Nanobody mutations at the interface with ribosomal protein bS6

The target, bacterial small ribosomal subunit protein bS6, poses a mixed chemical problem. Its site combines a β-sheet bearing hydrophobic side chains, a helix rich in basic residues, and a long tail crowded with aspartates. A binder has to cover the nonpolar surface while accommodating charges of both signs. Every structure and outcome here reflects a model's prediction of the interface rather than a laboratory measurement.

Target sequence: MIYTEYETIYILKPEVPEDIVRTLNEKVDGIIGRYEGHILIRDDWGKRKLAYPIQKNSKGHYLYVNYLGPSDLVLEVERNLRIEENLLRFLTVKLSEDVDVETKQQEAKERIARKAQAAAERESDDDYDDDLDDMDMDDDG

Starting nanobody: QVQLQESGGGLVQAGGSLRLSCAASGNLRLLLSMGWYRQAPGKEREFVAAIALFGSTKYADSVKGRFTISRDNAKNTVYLQMNSLKPEDTAVYYCASKSKKYWGQGTQVTVSS

Co-folded model of the target and the binder:
Amino acid sequence: MIYTEYETIYILKPEVPEDIVRTLNEKVDGIIGRYEGHILIRDDWGKRKLAYPIQKNSKGHYLYVNYLGPSDLVLEVERNLRIEENLLRFLTVKLSEDVDVETKQQEAKERIARKAQAAAERESDDDYDDDLDDMDMDDDG
Amino acid sequence: QVQLQESGGGLVQAGGSLRLSCAASGNLRLLLSMGWYRQAPGKEREFVAAIALFGSTKYADSVKGRFTISRDNAKNTVYLQMNSLKPEDTAVYYCASKSKKYWGQGTQVTVSS
Repeated sequence: MIYTEYETIYILKPEVPEDIVRTLNEKVDGIIGRYEGHILIRDDWGKRKLAYPIQKNSKGHYLYVNYLGPSDLVLEVERNLRIEENLLRFLTVKLSEDVDVETKQQEAKERIARKAQAAAERESDDDYDDDLDDMDMDDDG
Repeated sequence: QVQLQESGGGLVQAGGSLRLSCAASGNLRLLLSMGWYRQAPGKEREFVAAIALFGSTKYADSVKGRFTISRDNAKNTVYLQMNSLKPEDTAVYYCASKSKKYWGQGTQVTVSS
């Protein structure tokens, strides 16, 4: 099997209960497993401002998964996201083609370790928001 | 930590084009919203353009229709395509994060008449 590296970011309505979020995450992870894919990193980016309101929501709950698999895996993940009633948007990015699974798994472990080391450095909420508000304002700092 | 690195500046004749790049690196794979700013000598830094993760954009009126911001999420890189350049576009161009906490070192763009 030829493995390609992807990441999918999916955004849920901000008021969706955590156990519903978990159920959707488990569905996505289950699809990846059924296609003999490999999850490298799963992150919850939390609630972030959107660039534009979507279905009258100004924020969304951003979820991230980095994974390896065949291209038909991506089609199935996206098909399931499109029919999800709680979904606002999703985006899949192809990162690398024809990858070595063990090499990518080791790189992911190292990235997780560096992220854990940096956890004490709290990022501004504005650096992790997806809106464009205030970017066109003068900065006195 | 986030590091931003601009490239692509230079000297160009009026009416010409340049493409600037801003490569981002750090403890997160992707930054969400990113922007371009510029500062001419003796003037305040001004907003040029901004882009969100899913591609929504905002432009300063002075560049709208001439400049295009874009991003390549696989490379964690943001671009500024500058067309129909004017001497008034001469400045050091900076990329910055949403909060303006992180800035690149800047790249000089000089437009000669």

Residues are numbered sequentially along each chain, without an antibody numbering scheme. All mutations are in the binder, and each trial is compared with the parent, the best design up to that point.

Trial 1. Y102F removes the hydroxyl from CDR3 Tyr102, which rests against Asp127 in the target's tail. Predicted affinity is essentially unchanged, and the parent stays. Phe102 keeps the same contact, suggesting that the hydroxyl contributes little here.

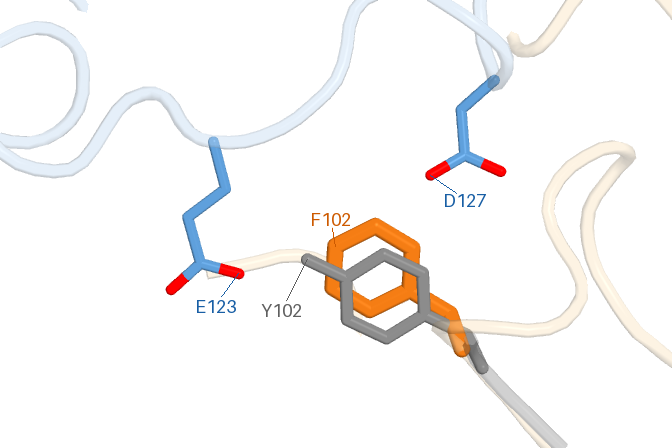
Y102F near target Glu123 and Asp127, with the old side chain in gray, the new one in orange and target residues in blue. In every panel, a dashed line is a polar contact in that particular model; the text follows the consensus of the predictions, so the two can differ.

Trial 2. N27I replaces a polar CDR1 residue that lies against Ala118 of the target's helix. Predicted affinity rises, and the mutation is carried forward. Ile27 sits against target Arg114 and Lys115 instead. Both have long hydrocarbon stems beneath their charged tips, which probably suit isoleucine better than an amide. The gain comes despite some lost packing along the tail.

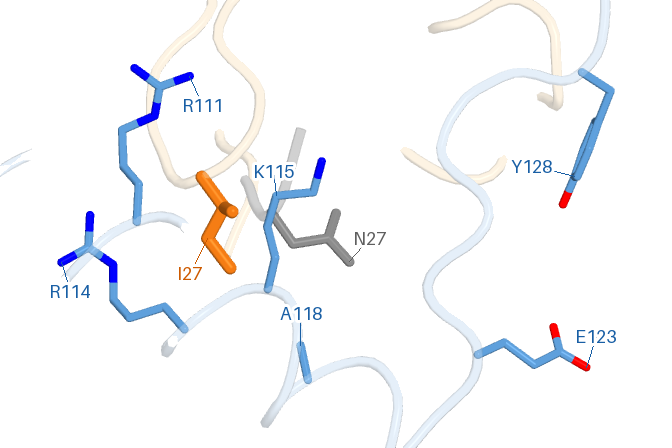
N27I with target Arg111, Arg114, Lys115 and Ala118.

Trial 3. L28I and L32I move the side-chain branch point at two CDR1 positions. Leu28 has no persistent partner in this parent, while Leu32 touches target Trp45, Arg48, Asp129 and Asp130. The pair lowers predicted affinity and is dropped. Ile28 also lacks a partner, Ile32 exchanges Arg48 for Tyr128, and neighboring binder Ser33 stops packing against Asp130. Branching nearer the backbone may disturb the loop, but the effects of the two mutations cannot be separated.

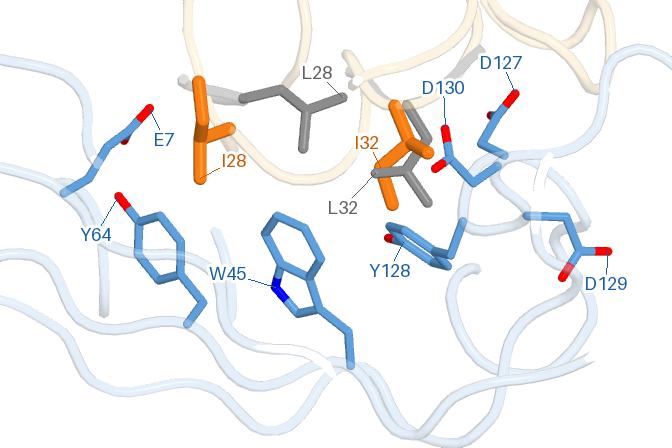
L28I and L32I with target Trp45, Tyr128, Asp129 and Asp130.

Trial 4. S33R puts a long, positive side chain in CDR1, where Ser33 hydrogen-bonds to the backbone of target Asp130 and Asp131. Predicted affinity falls sharply, so serine stays. Arg33 reaches target Met135 and forms a salt bridge with Asp136, but the backbone bonds disappear and the binder shifts. Binder Leu53 also loses its hydrogen bond to Asp130. The tail seems to pass too close here to leave room for arginine, however suitable its charge.

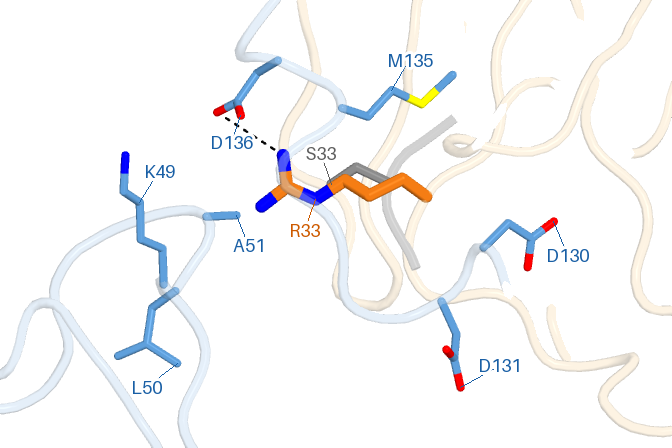
S33R with target Asp130, Asp131, Met135 and Asp136.

Trial 5. S33K tests lysine in place of the same serine, the partner of the Asp130 and Asp131 backbone. The result is a large fall in predicted affinity, and the mutation is discarded. No reliable binding arrangement emerges, so new contacts cannot be assigned. As with arginine, a long side chain probably cannot reproduce serine's short-range hydrogen bonds.

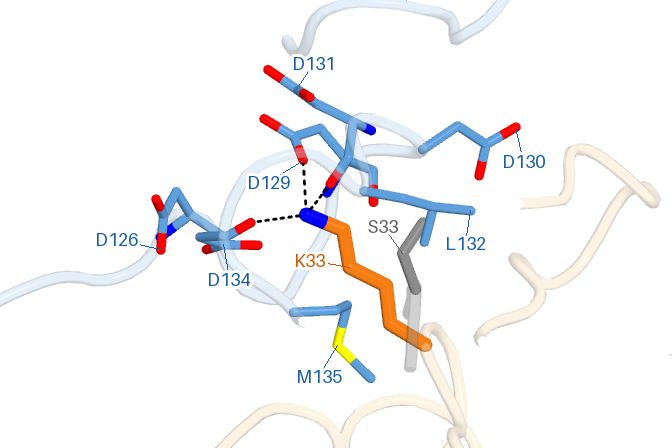
S33K with target Asp130, Asp131, Leu132 and Met135.

Trial 6. S33T and S97T each add a methyl group while keeping a hydroxyl. Ser33 holds the tail's backbone, whereas CDR3 Ser97 has no lasting target contact in this parent. Predicted affinity rises, and both mutations enter the parent. Thr33 preserves the bonds to Asp130 and Asp131 and adds packing against target Met135, which binder Tyr37 now also leans on. Thr97 remains without a steady partner. Extra packing with intact hydrogen bonds is a plausible explanation, although the gain belongs to the pair.

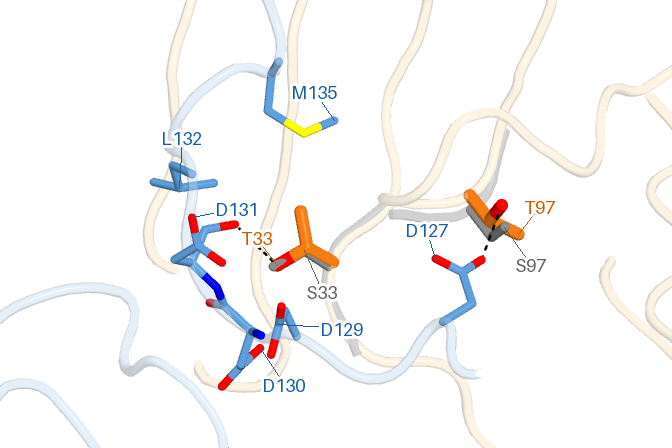
S33T and S97T with target Asp127, Asp130, Asp131 and Met135.

Trial 7. S99D introduces a negative charge at CDR3 Ser99, which touches target Asp127. Predicted affinity rises again, making this the new parent. Asp99 lies against target Tyr128 instead. In CDR1, Leu32 gains a backbone hydrogen bond to Tyr128, Leu30 meets target Glu7, and Leu28 moves from Tyr128 to Asp126. Charge alone would argue against an aspartate beside this tail, so the benefit may come from the tail settling differently against the loops.

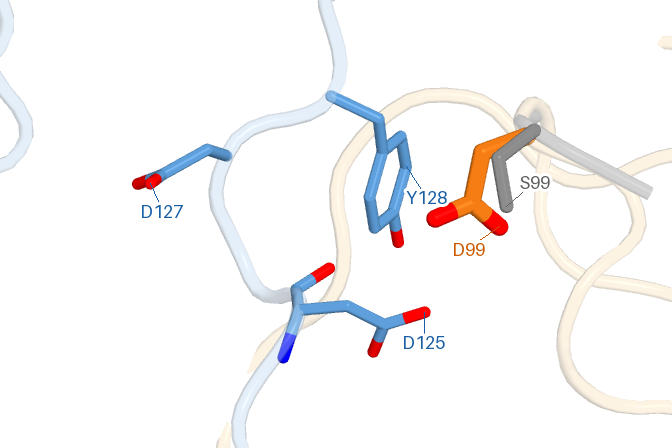
S99D with target Asp125, Asp127 and Tyr128.

Trial 8. G26Y adds an aromatic ring at CDR1 Gly26, which only grazes target Arg111. Predicted affinity falls, and glycine is retained. Tyr26 finds no stable partner. Binder Arg29 loses its salt bridge with target Glu7 and ends up near the like-charged Arg48. Glycine may permit a loop shape that keeps Arg29 in place.

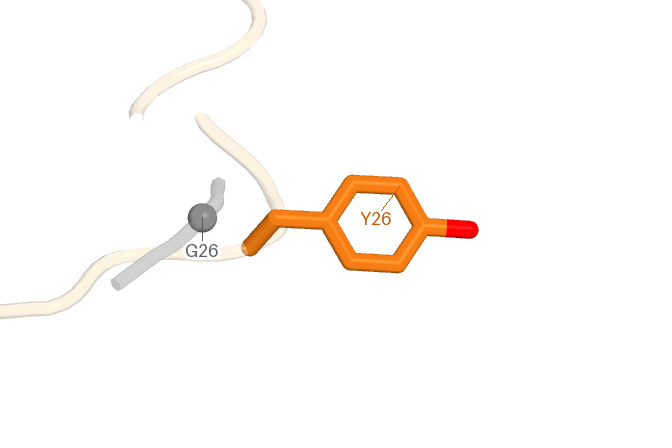
G26Y, with no target residue close enough to be drawn.

Trial 9. L53G and F54I shrink the CDR2 residues that cover the target's sheet. Leu53 contacts Ile9 and Leu91 and hydrogen-bonds through its backbone to Asp130, while Phe54 contacts Ile11, Arg89, Phe90 and Leu91. Predicted affinity falls steeply, and neither mutation is kept. The variant cannot be placed on the target with confidence. Removing so much hydrophobic surface probably undermines an anchor, though each mutation's share is unknown.

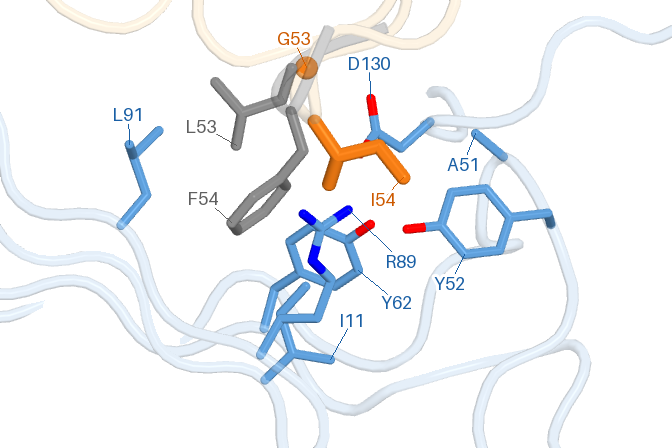
L53G and F54I overlaid on the parent's pose, with target Ile11, Arg89, Leu91 and Asp130.

Trial 10. A52V enlarges CDR2 Ala52, which touches target Asp130, and Y102K replaces CDR3 Tyr102, now resting on target Asp125. With both present, predicted affinity falls, so the parent stands. Val52 extends its contacts to target Ala51, Asp131 and Leu132, and Lys102 forms a salt bridge with Asp125. However, binder Thr33 loses its packing on Asp130 and its bond to that residue's backbone. Valine may crowd the tail away from Thr33, but a cost from lysine cannot be excluded.

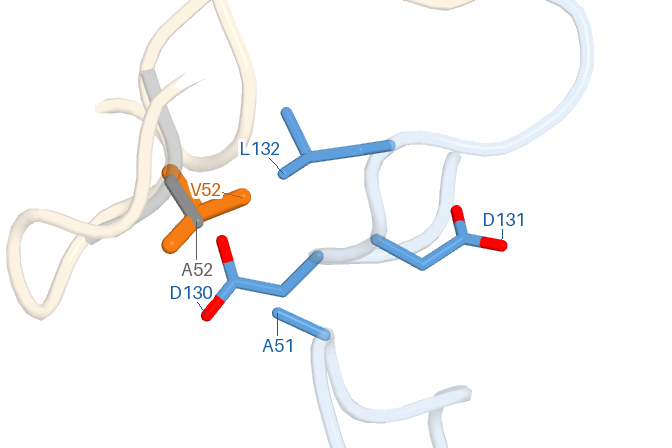
A52V with target Ala51, Asp130, Asp131 and Leu132.

Trial 11. F54W enlarges the ring that sits on target Ile11, Arg89, Phe90 and Leu91. Predicted affinity falls a long way, and phenylalanine remains. Trp54 gains hydrogen bonds with target Tyr52 and Asp130 but leaves Leu91. The binder moves, breaking the salt bridge between its Arg29 and target Glu7. The indole apparently fits only by displacing the rest of the interface.

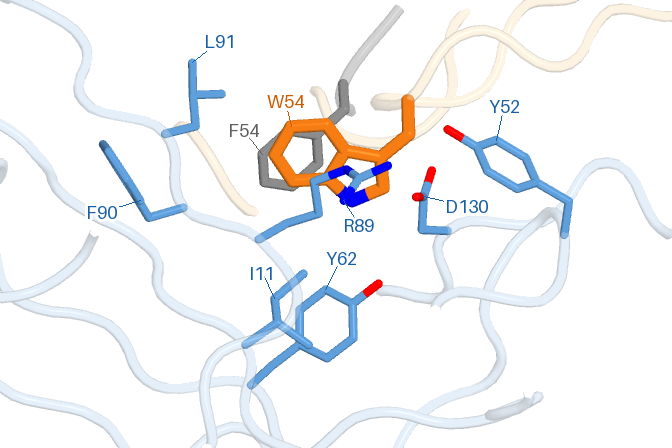
F54W with target Ile11, Tyr52, Arg89, Phe90, Leu91 and Asp130.

Trial 12. I51L and L53F alter CDR2, where Ile51 just brushes target Leu132 and Leu53 lies on Ile9 and Leu91 while bonding to Asp130. A large fall in predicted affinity follows, and the pair is set aside. There is no dependable pose to inspect. Phenylalanine may be too bulky for the space leucine fills, or Leu51 may change how the loop is supported.

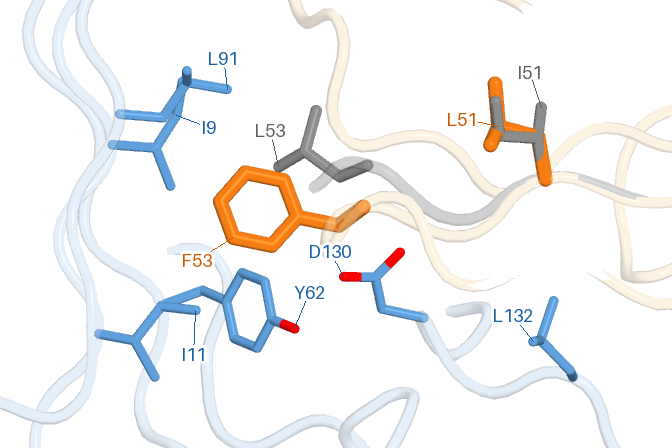
I51L and L53F overlaid on the parent's pose, with target Ile9, Leu91, Asp130 and Leu132.

Trial 13. T33A strips the hydroxyl and methyl from Thr33, which hydrogen-bonds to target Asp130 and Asp131 and touches Met135. Predicted affinity falls, and threonine is kept. Ala33 still contacts Asp130 and bonds to it through its own backbone, but loses Asp131 and Met135. Framework residues Tyr37 and Arg45 also lose packing on the tail's methionines. Small size alone seems insufficient, and taken with the earlier substitutions this suggests that position 33 needs a short side chain bearing a hydroxyl.

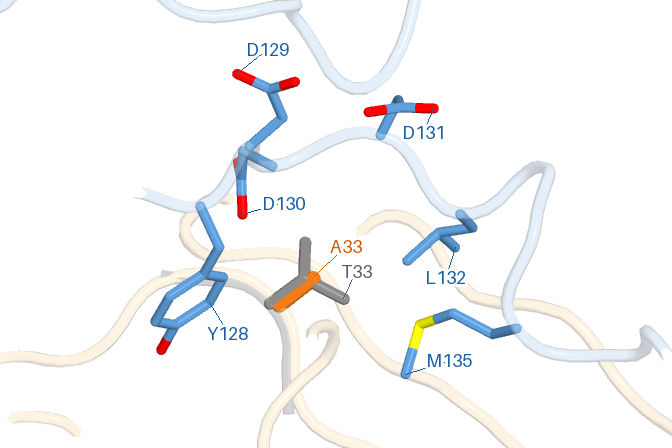
T33A with target Asp130, Asp131 and Met135.

Trial 14. K98Y replaces CDR3 Lys98, which forms a salt bridge with target Asp131, bonds to the backbone of Asp133, and lies along Tyr128 and Met135. Predicted affinity falls heavily, leaving the parent unchanged. Tyr98 merely rests against Asp134 and Met135, while binder Leu32 and Thr33 lose hydrogen bonds to Tyr128 and Asp131, respectively. Lysine's charged tip probably organizes this acidic stretch in a way that a neutral ring cannot.

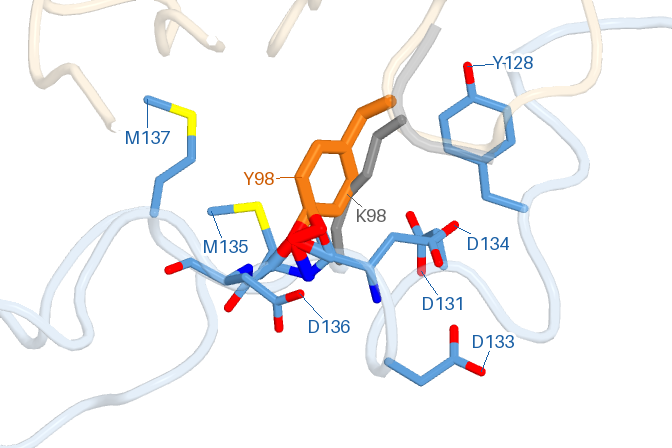
K98Y with target Tyr128, Asp131, Asp133, Asp134 and Met135.

Trial 15. F54D substitutes a small acid for the ring covering target Ile11, Arg89, Phe90 and Leu91. Predicted affinity falls markedly, and the mutation is rejected. In a shifted pose, binder Asp54 bonds with target Ala51 and Arg89 and touches the target's Tyr52 and Ile54. The hydrophobic contacts with Ile11, Phe90 and Leu91 are gone, as is the salt bridge from binder Arg29 to Glu7. As with tryptophan, new hydrogen bonds apparently cannot replace phenylalanine's fit.

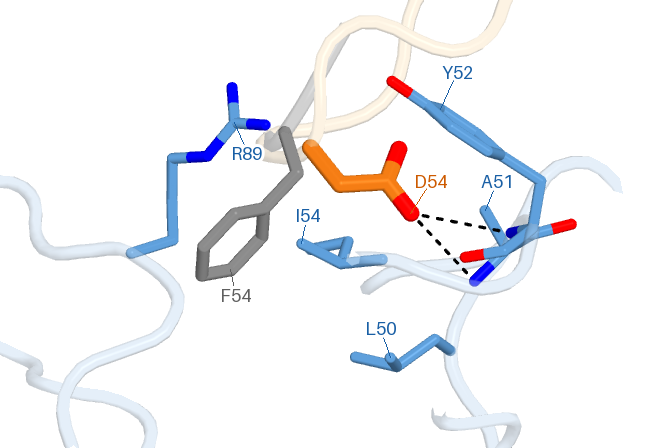
F54D with the parent overlaid on the variant's pose, showing target Ala51, Tyr52, Ile54 and Arg89.

The best design overall comes from trial 7 and carries N27I, S33T, S97T and S99D. Its predicted affinity is far above that of the starting nanobody, and its interface is modelled with confidence.

Final nanobody: QVQLQESGGGLVQAGGSLRLSCAASGILRLLLTMGWYRQAPGKEREFVAAIALFGSTKYADSVKGRFTISRDNAKNTVYLQMNSLKPEDTAVYYCATKDKKYWGQGTQVTVSS

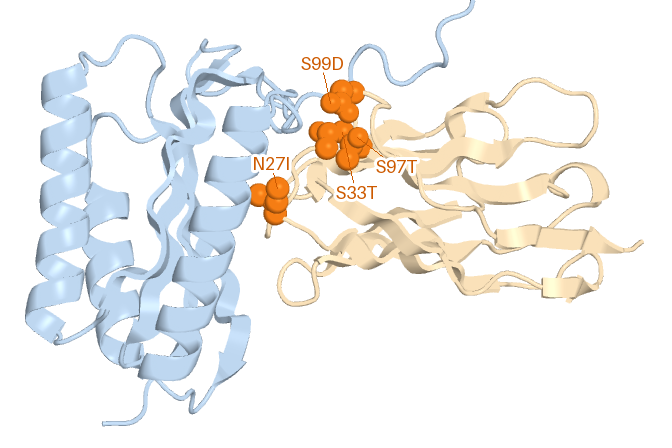
The final complex, with the target pale blue, the binder pale orange and the side chains that differ from the start shown as orange spheres.

The predictions favor a binder that fits the sheet closely while holding the tail by both its backbone and its side chains. On the sheet, they favor binder Leu53 and Phe54 over target Ile9, Ile11 and Leu91, with Arg29 paired to Glu7. Against the helix, they prefer nonpolar Ile27, with glycine retained at 26. Along the tail, they favor a short hydroxyl side chain at 33, Lys98 facing target Asp131, and Asp99 beside Tyr128. Binder Leu32 links the sheet and tail, and framework residues, including Tyr37, cover target Met135 and Met137.

The changes to avoid, on these predictions, are long side chains or alanine at 33, a larger ring or an acid at 54, and loss of the lysine at 98. Resizing residues 52 and 53 also looks risky, though it is tested only alongside other mutations. Despite the tail's acidity, added positive charge is no sure route to higher predicted affinity, and a new salt bridge seems to count for little when the existing backbone hydrogen bonds are lost.